# Side-chain preferences of a minibinder against a Trametes phytocyanin domain

A phenylalanine on a surface loop, with prolines and a tryptophan nearby, marks the site examined here on a phytocyanin domain-containing protein from Trametes. All structures and binding outcomes below are computational estimates, and none has been measured.

Target sequence: MRFSTTISALAFAAVALAQDVTIHVGSQNGTAGLFFDPPSVKASNGSVITFVFDGAPGNHTVAQSSFPKPCEPLANGFDSGYIFVPQGSSGPFPTFNLTIQNDAAPIWFYCAQSKPAPHCLAGMVG

Starting binder: QNNAGLSLRERVAMRLFRMAVRFYRRRYERGEDVEGAEYSPEEMREMEEVVRRNGLPPSFLDELQ

Computed backbone of the complex, before any changes:
């Protein structure tokens, strides 16, 4: 009679690796504009999303919103604040890191910049 | 290059979120108050139709809230 329960092989298969994912803020394909690029990503718990503010010129935020209020800040949600990148910048660019803690629910975000017109309403969301 | 493999549910959720932004953009373009506004019954019906067309249950919108 043998009691052999081998759980070690399942542990190898169950190890989820945190992955770094980059979202470019204020740029797409090297062109400055009202973008998060890519506009959405799939990320599991423990992943770090790095928002790189590499649109030059740019003055953007990444702030958490909600589905009912897509262009308004979520109470106690993340907010990078305004990050200014002057024309002619070549790097290194400012970043904001977000660690995923609940991958069971969508995380919505927007740029809160409203000058000269609201970036969110122009589609600067993710 | 990081966009691989979004599920149907994730793609529909993204579409609905961008629809929601467009509803607020229309209000802004008409000079209406945007902040704090709720979706109209007509806007809700538009979102519900997207859910239905994609074979998702009517409760899917509640999951996004």
């Amino acid at each position: 009679m043998r009691f052999s329960t081998t759980i070690s092989a399942l542990a190898f298969a169950a190890v989820a690796l945190a992955q770094d994912v980059t979202i470019h803020v204020g740029s797409q394909n090297g062109t400055a504009g009202l973008f998060f690029d890519p506009p959405s990503v799939k990320a599991s718990n423990g992943s770090v999303i790095t928002f790189v503010f590499d649109g030059a010129p740019g003055n953007h935020t990444v702030a958490q919103s909600s589905f009912p209020k897509p262009c308004e800040p979520l109470a106690n949600g993340f907010d990078s604040g305004y990050i200014f990148v002057p024309q002619g910048s070549s790097g290194p660019f400012p970043t904001f890191n977000l660690t995923i803690q609940n991958d069971a629910a969508p995380i919505w975000f927007y740029c809160a910049q409203s000058k000269p017109a609201p970036h969110c309403l122009a589609g600067m969301v993710g | 290059q990081n966009n691989a493999g979004l599920s149907l549910r994730e793609r529909v959720a993204m579409r609905l979120f961008r629809m929601a932004v467009r509803f607020y953009r229309r209000r802004y373009e008409r000079g209406e108050d945007v902040e704090g506004a709720e979706y109209s019954p007509e806007e809700m019906r538009e979102m519900e139709e997207v859910v239905r067309r994609n074979g998702l249950p009517p409760s899917f919108l509640d999951e996004l809230q």

The binder's first helix lies across target Phe67, Pro70, Trp108, Leu121 and Val125, and its Glu10 forms a salt bridge with target Lys42. Each variant mutates the running best, initially this starting design. The binder has 65 residues, so higher residue numbers always belong to the target.

1. Isoleucine in place of Asn3 and glutamine in place of Gly5 leave computed binding about the same. The original loop residues only graze target Pro38, Ser40 and Lys42, and their replacements make no lasting contact. Neither is kept.

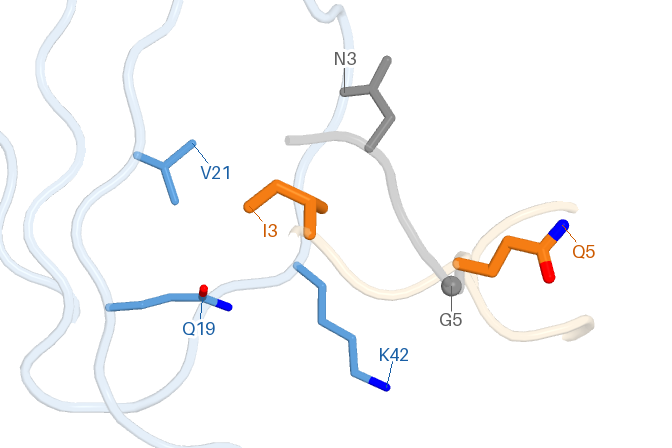
Isoleucine and glutamine (orange) in place of Asn3 and Gly5 (gray, old binder overlaid on the new pose), with target Gln19, Val21 and Lys42 (blue). Here and below, any dashes link polar atoms that lie close in one sampled model; the text goes by what most predictions agree on, which may be fewer bonds.

2. Aspartate in place of Glu35 makes little difference to the calculation and is set aside. Glutamate skims target Glu72, and aspartate puts a like charge near it, apparently a tolerable arrangement in a loop.

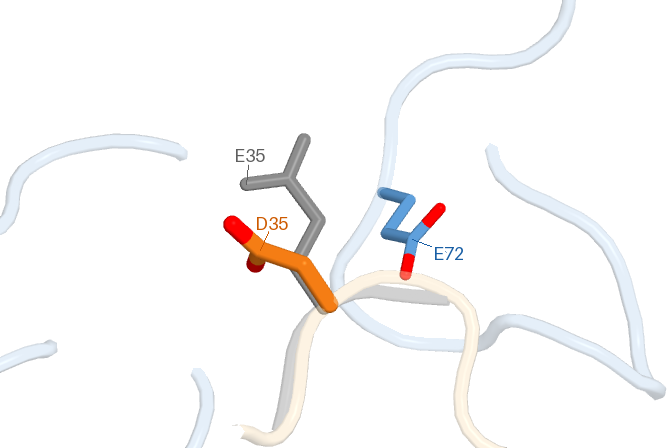
Aspartate in place of Glu35, with target Glu72.

3. Leucine in place of Val51 is predicted to stabilize the complex and enters the running best. Neither residue steadily touches the target, so direct contacts do not explain the gain. Leucine may improve packing around the second helix within the binder.

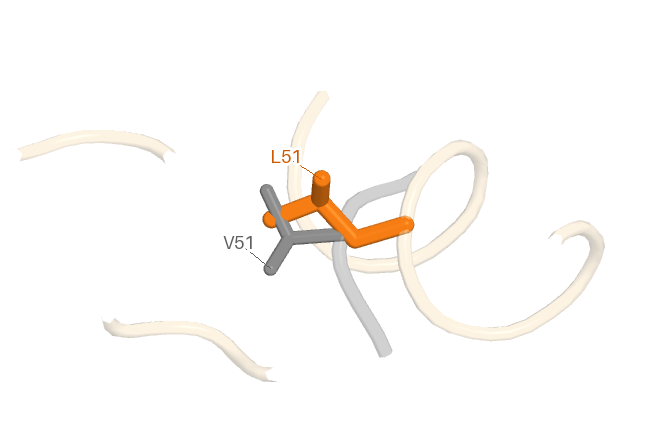
Leucine in place of Val51, with no target residue near enough to draw.

4. With leucine in place of Asn3 and valine in place of Ala20, computed binding goes up sharply, and both are carried forward. Position 3 still lacks steady contact, whereas valine settles against target Phe67 and Pro70, which alanine hardly reaches. Binder Val21 also gains contact with Leu121. Fuller hydrophobic packing is the likely cause, although the mutations are not tested separately.

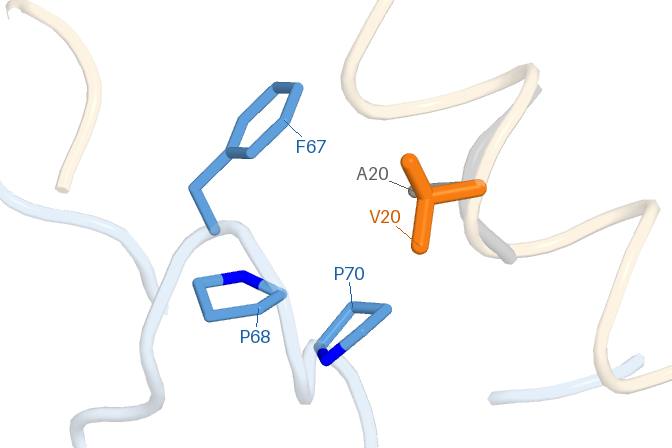
Valine in place of Ala20, with target Phe67, Pro68 and Pro70.

5. Asparagine in place of Glu10, together with phenylalanine in place of Tyr39, is predicted to boost binding, and both join the running best. Phe39 rests against target Pro68, which tyrosine by now only brushes, and binder Met14 moves from target Ser40 to Val125 and Gly126. This packing may outweigh the loss of the salt bridge to target Lys42 and of binder Arg18's hydrogen bonds to the target backbone.

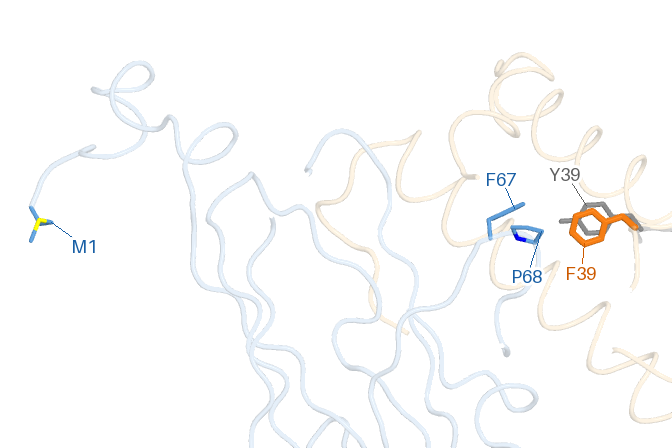
Phenylalanine in place of Tyr39, with target Met1, Phe67 and Pro68.

6. Glutamate in place of Asn10, paired with methionine in place of Ala37, is disfavored by the calculation and dropped. The salt bridge and binder Arg18's hydrogen bonds return, but binder Met14 leaves target Val125. That exchange may be unprofitable, though Met37, which has no steady target contact, could also be responsible.

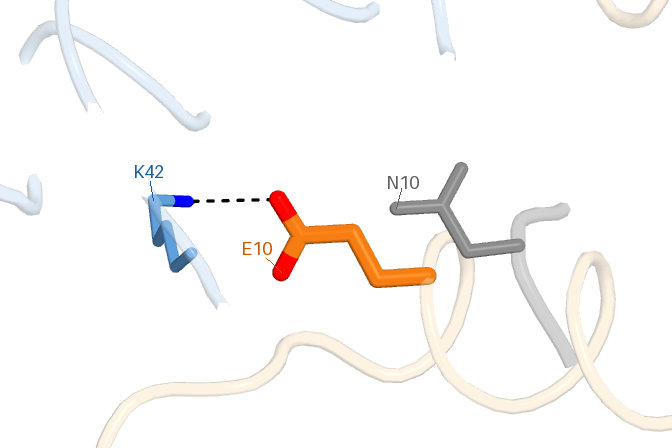
Glutamate in place of Asn10, with target Lys42.

7. With leucine in place of Tyr24, computed binding holds roughly level, so tyrosine stays. Leucine gives up the hydrogen bond to the backbone of target Pro68 but touches Pro70 and Cys71. New contacts from binder Glu35 and Gly36 to target Glu72 may compensate.

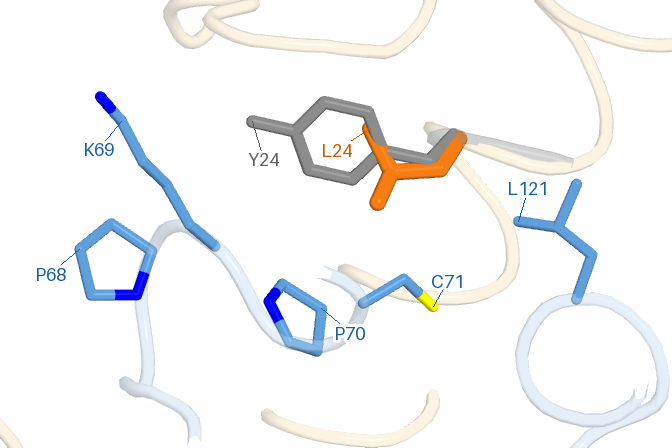
Leucine in place of Tyr24, with target Pro68, Pro70 and Cys71.

8. Aspartate in place of Phe17 is predicted to destabilize the complex severely and is rejected. The phenyl ring nestles among target Phe67, Pro70, Trp108, Val125 and Gly126, while aspartate retains only Trp108. The penalty probably reflects both lost packing and a charge placed in nonpolar surroundings.

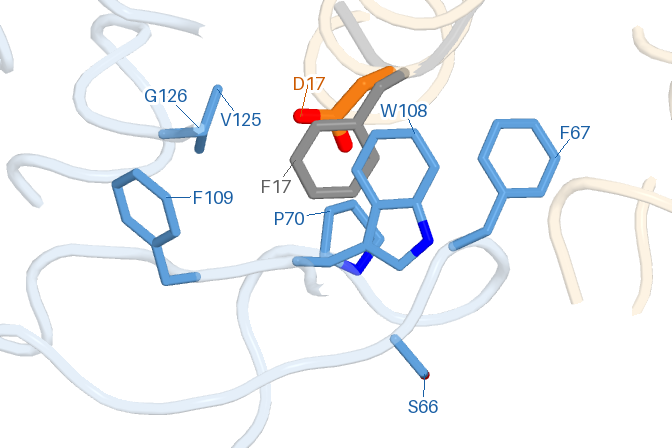
Aspartate in place of Phe17, with target Phe67, Pro70, Trp108 and Val125.

9. With phenylalanine in place of Leu64, the modelled interface deteriorates, and leucine is retained. The ring keeps contact with target Phe67 and Trp108 and adds Pro106, but the binder backbone loses its hydrogen bond to Trp108. A bulky, rigid side chain may disturb the seating of the third helix.

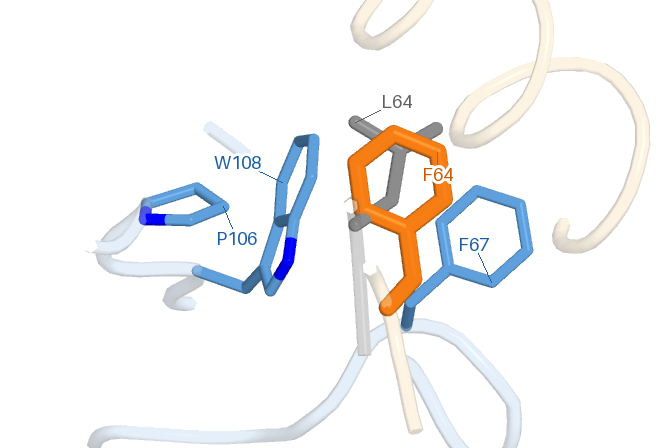
Phenylalanine in place of Leu64, with target Phe67, Pro106 and Trp108.

10. Aspartate in place of Tyr24 is about neutral in the calculation and is not adopted. The hydrogen bond to target Pro68 and most contact with Pro70 disappear, while the binder loop again engages Glu72. Position 24 thus accepts a residue that position 17 does not.

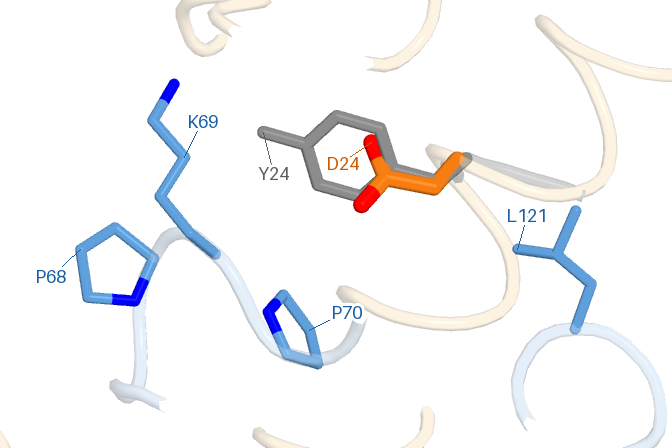
Aspartate in place of Tyr24, with target Pro68, Lys69, Pro70 and Leu121.

11. Lysine in place of Arg25 and leucine in place of Val34 scarcely alter computed binding, and the running best stands. Lysine still lies against target Leu121 without arginine's hydrogen bond to its backbone, suggesting that this bond is dispensable. Leu34 remains peripheral, and binder Tyr24 gains a hydrogen bond to target Lys69.

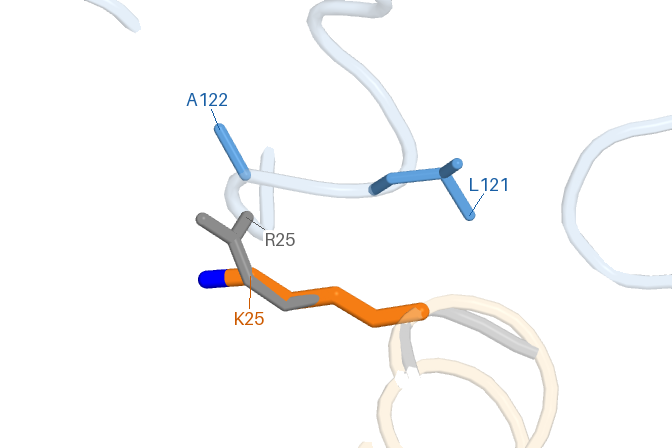
Lysine in place of Arg25, with target Leu121 and Ala122.

12. With histidine in place of Phe17 and alanine in place of Val20, computed binding goes down steeply, and both are discarded. Histidine preserves most of the ring's contacts, but both positions lose their hold on target Pro70. Greater polarity at 17 and reduced bulk at 20 could each contribute.

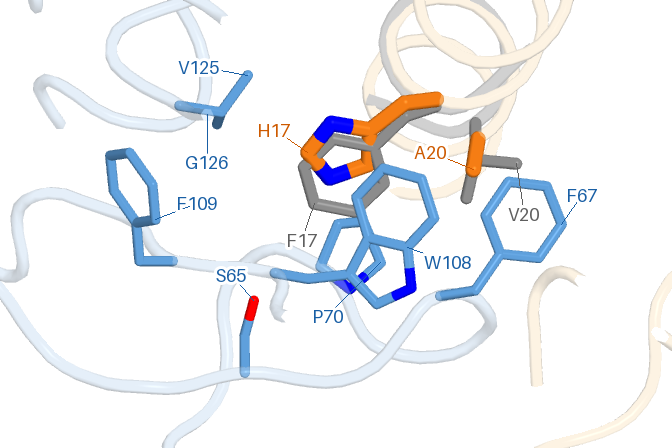
Histidine and alanine in place of Phe17 and Val20, with target Phe67, Pro70, Trp108 and Val125.

13. Asparagine in place of Leu16, combined with phenylalanine in place of Tyr24, is strongly disfavored by the calculation and is not kept. The new residues still meet target Phe67 and Pro70, respectively, but the hydrogen bond to Pro68 is gone, the binder shifts, and its Leu64 loses Phe67 and Trp108. Since position 24 tolerates other changes, the polar residue at 16 is the likelier cause.

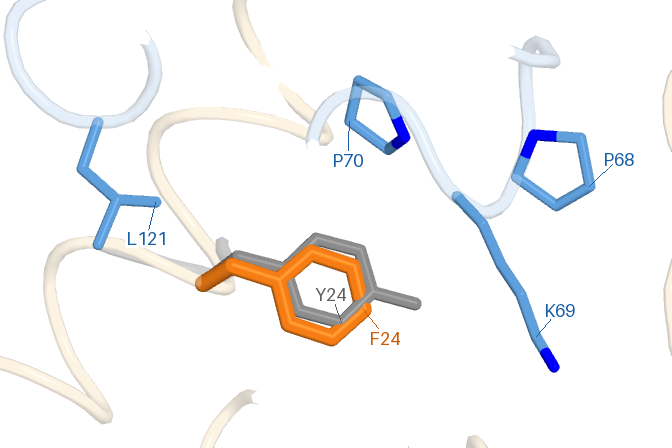
Phenylalanine in place of Tyr24, with target Pro68, Lys69, Pro70 and Leu121.

14. Glycine in place of Leu16 is predicted to diminish binding greatly, so leucine remains. Glycine hardly reaches target Phe67, and binder Met47 and Leu64 also lose that ring, although Leu51 gains it. Leu16 probably organizes the surrounding hydrophobic cluster, and glycine may additionally weaken the helix.

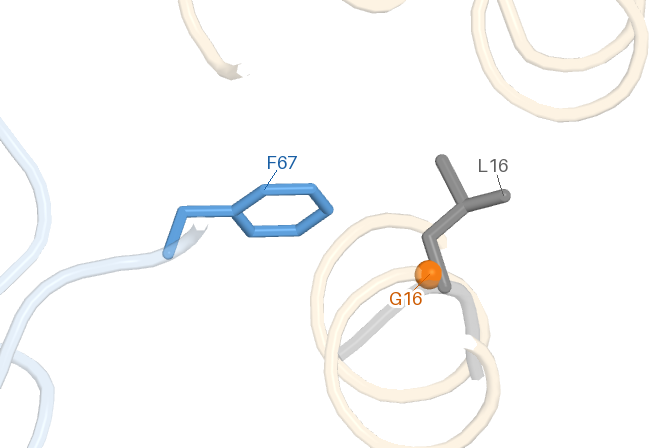
Glycine in place of Leu16, with target Phe67.

15. Aspartate in place of Tyr24 and methionine in place of Leu64 leave computed binding essentially unchanged, and neither is adopted. Asp24 again makes only glancing contact. Methionine, unlike phenylalanine, preserves both the packing with target Phe67 and Trp108 and the backbone hydrogen bond, perhaps because it is flexible.

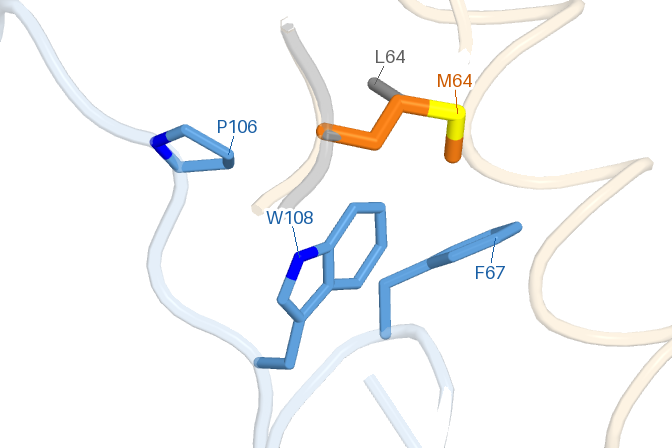
Methionine in place of Leu64, with target Phe67, Pro106 and Trp108.

16. Tyrosine in place of Val20 and leucine in place of Gln65 are together predicted to destabilize the complex and are dropped. Both now press against target Pro68, but binder Phe39 loses that proline and Phe17 loses target Gly126. The new side chains may crowd out existing contacts.

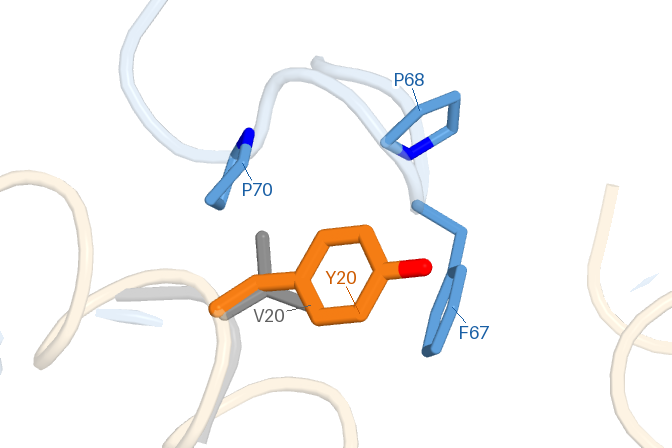
Tyrosine in place of Val20, with target Phe67, Pro68 and Pro70.

17. Glutamine in place of Arg18 has no appreciable effect on computed binding and is not retained. In the running best, arginine merely grazes target Pro39, so little seems lost when glutamine makes no steady contact.

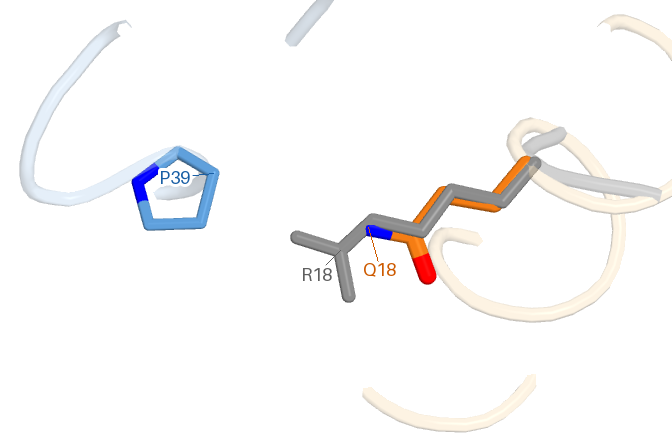
Glutamine in place of Arg18, with target Pro39.

The best design overall is variant 5, which carries Leu3, Asn10, Val20, Phe39 and Leu51. Its computed binding is far above that of the starting design, and its interface is predicted with confidence.

Final binder: QNLAGLSLRNRVAMRLFRMVVRFYRRRYERGEDVEGAEFSPEEMREMEEVLRRNGLPPSFLDELQ

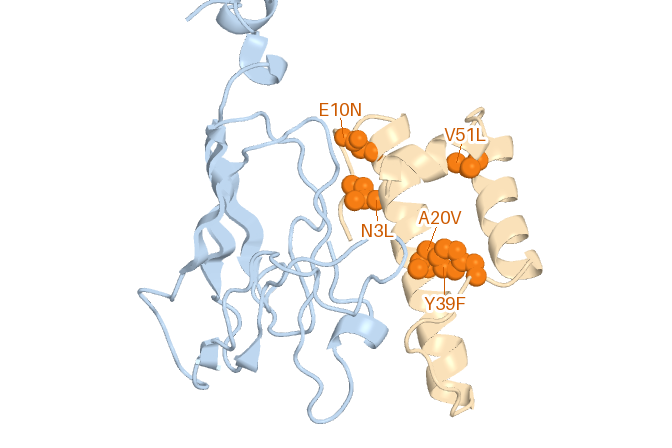
The final complex, with the target pale blue, the binder pale orange and the side chains that differ from the start as orange spheres.

The predictions favor a binder that surrounds target Phe67 and covers Pro70, Trp108 and Val125 with closely fitted nonpolar side chains. On the first helix, this means leucine at 16, phenylalanine at 17 and, probably, the intermediate bulk of valine at 20. Binder Val21, Arg25 and Tyr28 extend the interface to target Leu121, Phe39 covers target Pro68, and binder Met47, Leu61 and Leu64 complete the enclosure of Phe67. Position 64 suits leucine or methionine, both of which preserve its backbone hydrogen bond to Trp108.

Binder positions 18, 24 and 25 tolerate the replacements tried, and the salt bridge to target Lys42 appears unnecessary. The calculation disfavors glycine at 16, aspartate at 17 and phenylalanine at 64. Less certainly, because the evidence comes from paired mutations, it also argues against neutral polar residues at 16 and 17, and against a side chain at 20 as small as alanine or as large as tyrosine.